How does a small protein grip a surface where greasy side chains lie among charges and exposed backbone groups? Covering the greasy parts is rewarding, but any polar group buried along the way needs a partner to replace the water it loses. This is the problem posed by our target, a bacterial 7-alpha-hydroxysteroid dehydrogenase.

Target sequence: MNGSNHMKNKTLVISGATRGIGKAILYRFAQSGVNIAFTYNKNVEEANKIIEDVEQKYSIKAKAYPLNVLEPEQYTDLFKQIDADFDRVDFFISNAIIYGRSVVGDLRRLCD

Starting binder, 63 residues: PLFVYPPAKSSESEEAKRLVKEIQKLAKELYEKAQKGGSDEELDELIKKLVDAIEAYTKATGN

Predicted starting complex, target first:
Amino acid sequence: MNGSNHMKNKTLVISGATRGIGKAILYRFAQSGVNIAFTYNKNVEEANKIIEDVEQKYSIKAKAYPLNVLEPEQYTDLFKQIDADFDRVDFFISNAIIYGRSVVGDLRRLCD
Amino acid sequence: PLFVYPPAKSSESEEAKRLVKEIQKLAKELYEKAQKGGSDEELDELIKKLVDAIEAYTKATGN
Repeated sequence: MNGSNHMKNKTLVISGATRGIGKAILYRFAQSGVNIAFTYNKNVEEANKIIEDVEQKYSIKAKAYPLNVLEPEQYTDLFKQIDADFDRVDFFISNAIIYGRSVVGDLRRLCD
Repeated sequence: PLFVYPPAKSSESEEAKRLVKEIQKLAKELYEKAQKGGSDEELDELIKKLVDAIEAYTKATGN
């Protein structure tokens, strides 16, 4: 019985999270009370199902954003949208199957 | 590859620096196991360890 939860009300940004290990990571954070900003490439239907499921089960805020991980300039616009929708970003997990070092560099610039 | 951010800052405690290294090690192990077709149980165990380590880091840094 843990009266403190260091994860509650924090925010995770996670890419590539509509299937596989990215989805499993998303659910594990949501279980801890973490709000979720996540990306999908093509499967908007699965993204919407995930939002409904985690918001109902864990009473957290979730939003999904389209992202093609092969176009790293989209990350600047992505984080602008996330900053408008969420009060904070505490964790970032890149679960892109295909990305280069320039994608990592762009993401790091957004973290101060 | 799976990338977990942020990296440890040089001003953080030795425990926080250790936890960041553990987080990156776990993320690498998870990615490699997933590529090799690791069982769902193995992947779930690594995910739990990863998130537990991130929680410990959050506690250690006061974030």

All structures and binding effects here are computed, and would need experiments to confirm them. The binder meets the target with a short strand and two helices. Each design makes swaps in the running best, initially this starting binder, and is compared with it.

Binder L30, in the first helix, rests on target I21, and binder E55, in the second, on target M7. Would L30M/E55V disrupt binding?

Prediction: Yes, severely. M30 touches target I21 and I25, V55 still meets M7, and binder T58 now reaches M7 too. These contacts do not explain the loss.

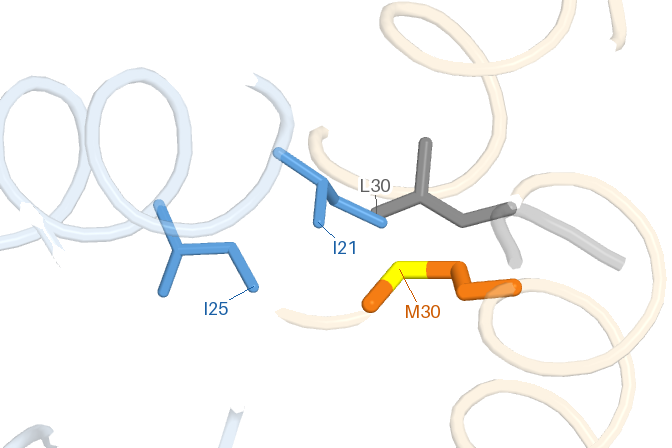
L30M beside target I21 and I25, with the old side chain gray, the new one orange and target residues blue. Here and below, any dashes link polar atoms that lie close in one sampled model; the text counts only contacts that most of the models share.

Take the same binder positions, facing target I21 and M7. How would you characterise the impact of L30E/E55D on the bound state?

Prediction: It is greatly destabilised, and no reliable pose emerges. A carboxylate probably suits the greasy I21 poorly, though shortening residue 55 may also contribute.

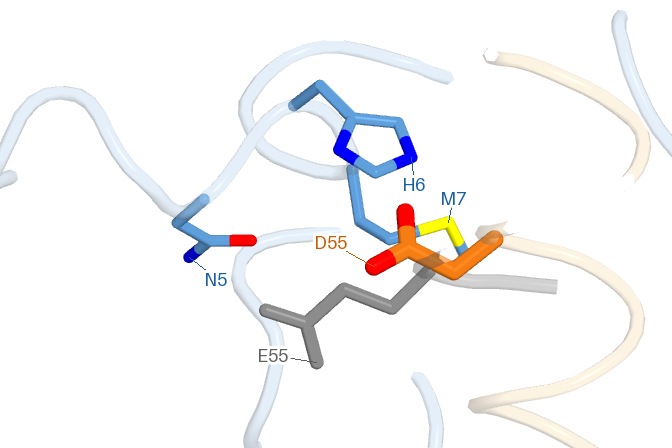
E55D with target N5, H6 and M7.

In the second helix, binder I54 lies against target F29 and F91, and K59 against target H6. Does the I54K/K59E variant hold on as well as before?

Prediction: No, far less well, and its placement is uncertain. Burying lysine's charge between phenylalanines is a likely cost, inseparable here from the charge reversal at 59.

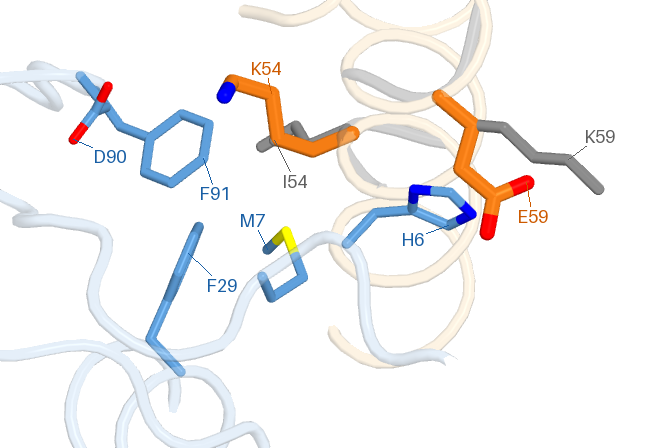
I54K/K59E laid onto the earlier pose, with target H6, M7, F29, D90 and F91.

Binder F3, in the strand, pairs its backbone with target S94, while helical T58 touches target H6 and K10. What does F3Q/T58A do to affinity?

Prediction: Affinity decreases. Q3 keeps the backbone bond, but A58 only grazes target H6, K10 and F91. Alanine may be too small to fill that space, although either swap could be responsible.

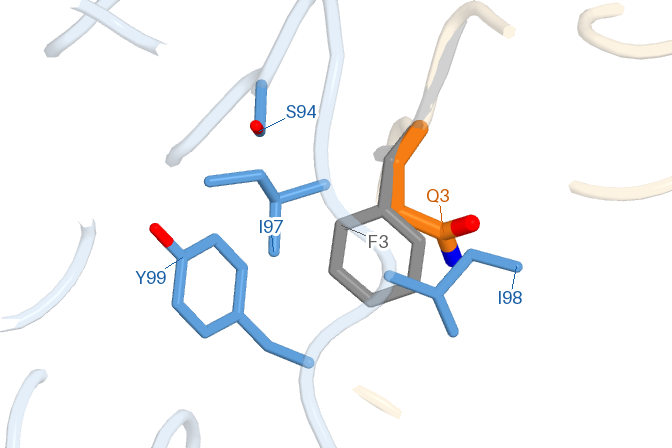
F3Q near target S94, I97, I98 and Y99, with the old binder laid onto the new pose.

Binder D52 forms a salt bridge with target R28, a helical turn from E55 on target M7. Would D52E/E55Y disrupt binding?

Prediction: Yes, badly. The pose shifts and E52 finds no stable partner. Y55 touches M7 and makes a backbone hydrogen bond to target H6, while binder Y5 and I54 gain target Y99 and I98. These additions apparently cannot offset the displacement and lost bridge.

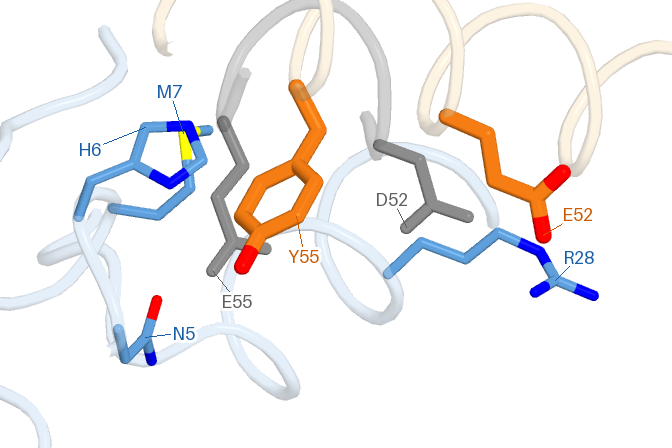
D52E/E55Y with target N5, H6, M7 and R28.

Binder L2, just before the strand, touches target I25 and N95, and I54 covers target F29 and F91. How does L2V/I54D affect the bound state?

Prediction: It is strongly destabilised, with no dependable pose. Both charges tried at 54 accompany large losses, suggesting that the aromatic patch needs a nonpolar partner, though each came with another swap.

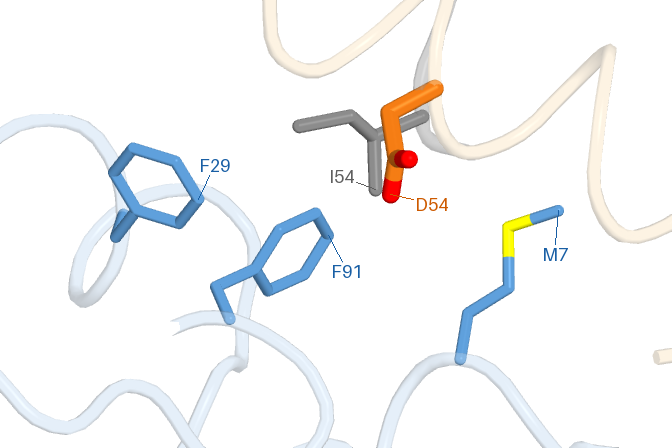
I54D with target M7, F29 and F91.

Now consider a lone swap at binder E55, which lies on target M7. Does the E55Q variant hold on as well as before?

Prediction: No, it holds less well. Q55 still touches M7, but the bridge from binder D52 to target R28 disappears. Glutamine is about glutamate's size, so the negative charge may matter.

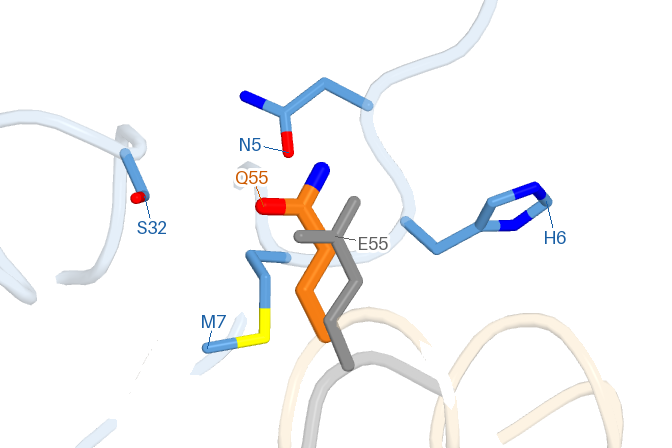
E55Q with target N5, H6, M7 and S32.

Binder E55 and K59 sit against target M7 and H6, respectively. What is the effect of E55Q/K59I on affinity?

Prediction: Affinity falls. Both new residues keep those neighbours, but the pose moves. Binder D44 takes over from D52 in bridging to target R28, K48 also meets R28, and T58 leaves target H6. Isoleucine does not appear to rescue E55Q.

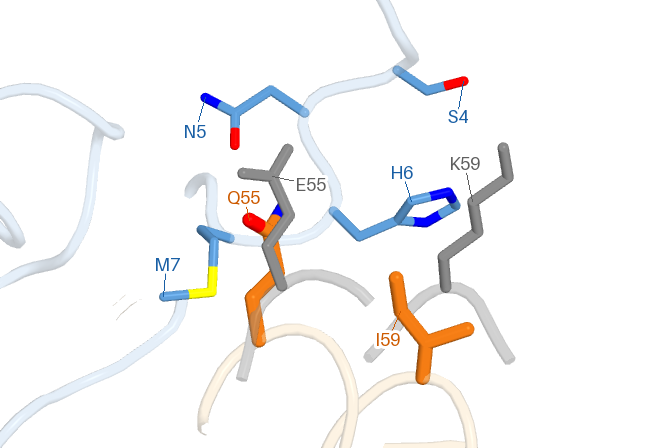
E55Q/K59I with target S4, N5, H6 and M7.

In the strand, binder Y5 pairs backbones with target F92 and leans on F92 and R108. Helical I54 meets target F29 and F91. Would Y5E/I54L disrupt binding?

Prediction: Yes. L54 keeps its aromatic neighbours, but E5 has no lasting contact. In the shifted pose, binder D52 loses target R28, K48 meets it, and T58 trades target H6 for F91. Losing the tyrosine anchor is a plausible cause.

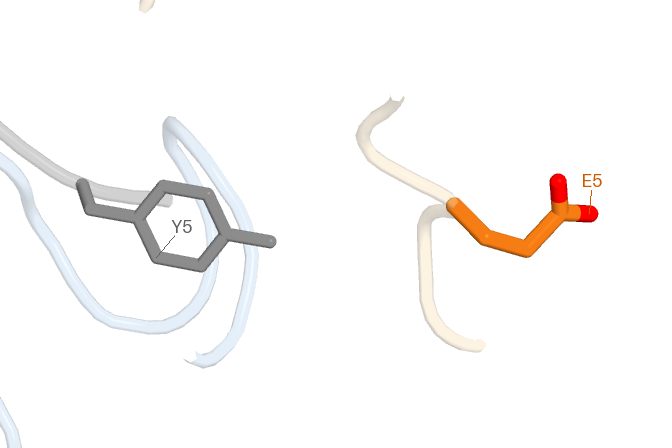
Y5E, with the old binder laid onto the new pose and no target residue close enough to draw.

Binder N63, at the chain's end, makes a backbone hydrogen bond to target K10, while E55 touches target M7. How would you characterise the bound state after E55Q/N63D?

Prediction: It is destabilised. Both contacts survive and binder K48 gains target R28, so the contacts offer little explanation. The result does resemble E55Q alone.

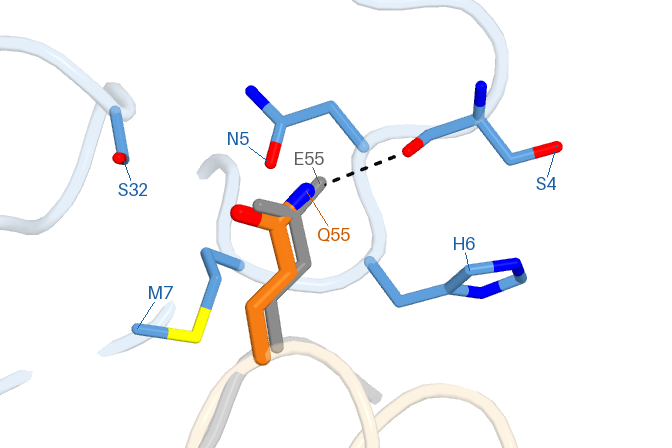
E55Q with target S4, N5, H6, M7 and S32.

Binder Y5 engages target F92 and R108, and I47, in the second helix, nestles against target A24, I25 and R28. Does Y5F/I47Q hold on as well?

Prediction: No, much less well, and no convincing pose is found. Y5F removes only a hydroxyl, so a polar amide on the largely nonpolar helix face is the likelier, though unproven, culprit.

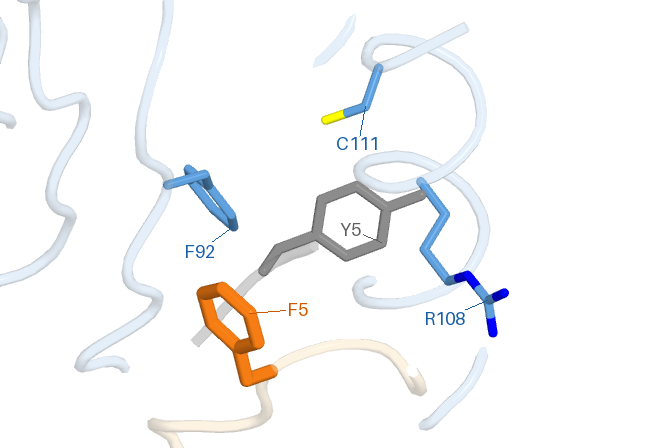
Y5F laid onto the earlier pose, with target F92, R108 and C111.

Binder P7, in the loop after the strand, makes no consistent target contact. What does P7L do to affinity?

Prediction: Affinity increases, and this design becomes the running best. L7 forms a backbone hydrogen bond with target D90 and packs against D90, F91, F92, L107 and C111. Unlike proline, leucine has a backbone NH to donate, so it probably extends the strand pairing while also covering greasy surface.

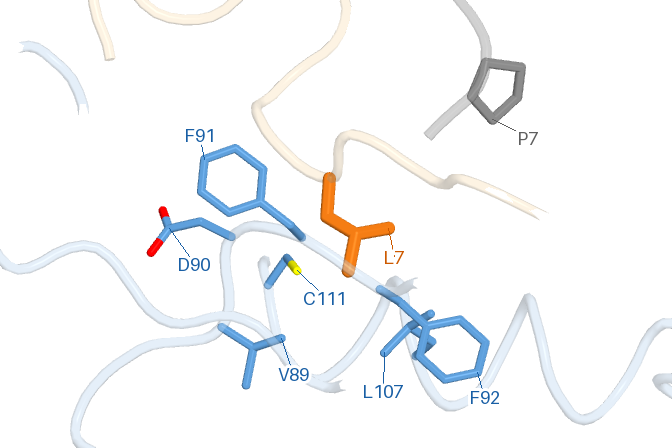
P7L near target V89, D90, F91, F92, L107 and C111, with the old binder laid onto the new pose.

With L7 in place, binder L30 touches target I21 and I25, and I47 touches target A24, I25 and R28. Would L30F/I47V disrupt binding?

Prediction: Yes, heavily, leaving no trustworthy pose. Both replacements are nonpolar, but one is bulkier and the other smaller, suggesting that this helix face selects for shape as well as greasiness.

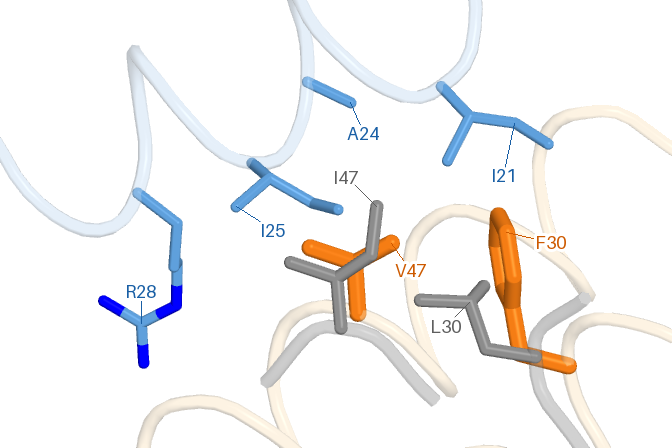
L30F/I47V with target I21, A24, I25 and R28.

Binder F3 pairs with target S94 and now also touches target I98. V51, in the second helix, lies on target R28 and F29. How does F3E/V51H affect the bound state?

Prediction: It is stabilised, and both swaps join the running best. E3 keeps the S94 pairing and hydrogen-bonds to target Y99. H51 retains R28 and F29, reaches target M7 and S32, and hydrogen-bonds to S32. Binder P6 gains a backbone bond to target R108. Histidine plausibly suits this partly polar edge, but neither swap is tested alone.

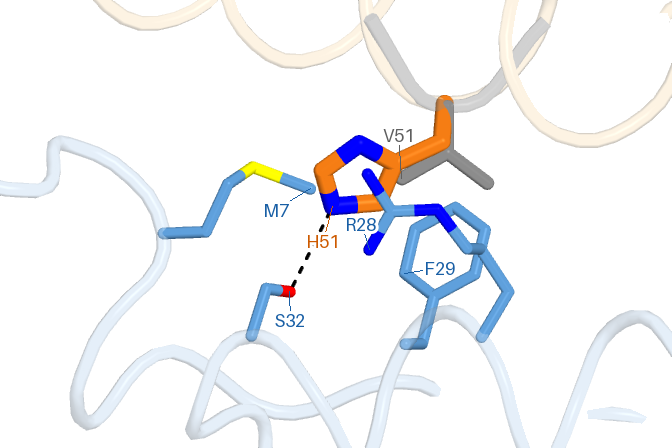
V51H with target M7, R28, F29 and S32.

Binder P6, in the strand, has that backbone bond to target R108, and loop residue A8 just brushes target D90. Does P6L/A8G hold on as well as before?

Prediction: Yes, even better, and both swaps enter the running best. L6 and G8 keep the same contacts, while binder L7 loses target F91. The contacts leave the gain unexplained, though a freer backbone might help.

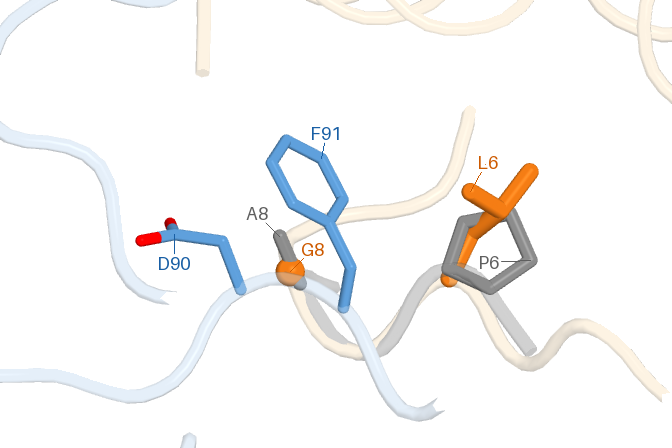
P6L/A8G with target D90 and F91.

In the running best, binder E3 contacts the target only through its backbone pairing with S94. What is the effect of E3K on affinity?

Prediction: There is no discernible effect, and E3 stays. K3 makes the same bond. Tolerance of a charge reversal suggests that the backbone does the work here.

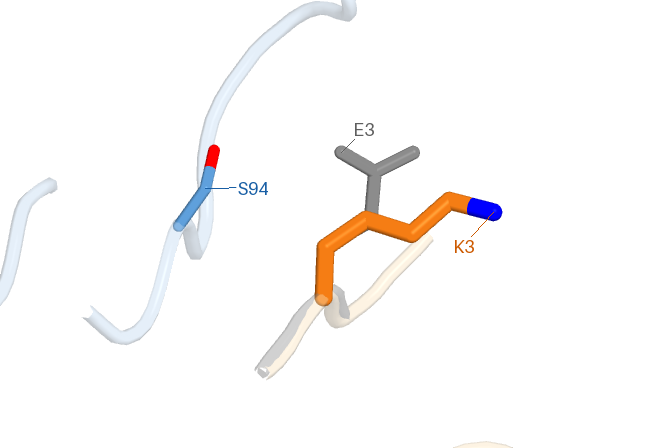
E3K with target S94.

Binder L6 bonds through its backbone to target R108, while L7 pairs with target D90 and packs against D90, L107 and C111. Would L6G/L7R disrupt binding?

Prediction: Yes, so both leucines stay. G6 pairs backbones with R108. R7 forms a salt bridge with D90 and bonds to target V89's backbone, but sits near the like-charged target R88. Binder L2 trades target I93 for I21, E3 bridges to target R109, and V4 pairs with target L110. The new polar contacts apparently cannot replace leucine's packing and D90 backbone bond, though glycine may share the blame.

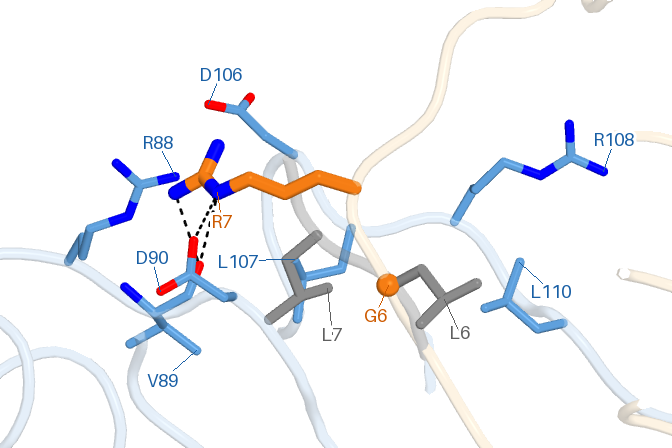
L6G/L7R with target R88, V89, D90, D106, L107, R108 and L110.

The best design overall carries F3E/P6L/P7L/A8G/V51H. It has a confidently modelled interface and is predicted to bind far better than the start.

Final binder: PLEVYLLGKSSESEEAKRLVKEIQKLAKELYEKAQKGGSDEELDELIKKLHDAIEAYTKATGN

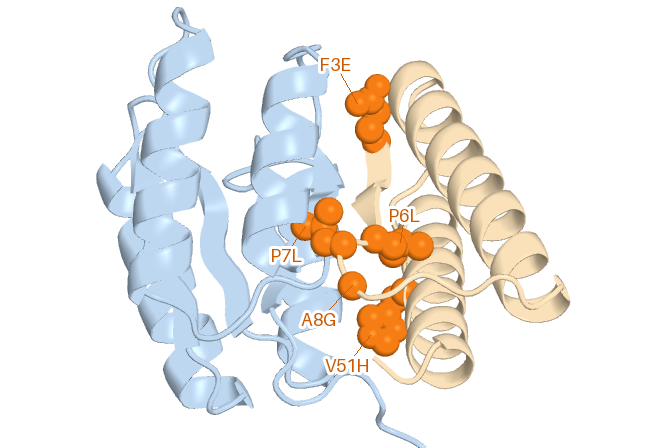
The final complex, with the target pale blue, the binder pale orange and side chains that differ from the start as orange spheres.

So what does this target want? The predictions favor a binder strand whose positions 3, 5 and 7 pair with the backbone of target S94, F92 and D90. Position 3 accepts either charge, while the best design has tyrosine at 5 against F92 and leucine at 7 against L107 and C111. Leucine at 7 is the only gain traced to a single swap; L6 and G8 are favored as a pair.

They also favor closely fitting aliphatic side chains at binder positions 2, 30, 47 and 54, covering target I21, A24, I25, F29, F91 and I93. Around this core, keep binder H51 by target S32, D52 by R28, E55 on M7, and T58 and K59 by H6. Avoid proline at 7 and glutamine at 55. On the weaker evidence of paired swaps, also avoid charged or polar residues at 30, 47 and 54, size changes at 30 and 47, and glutamate at 5.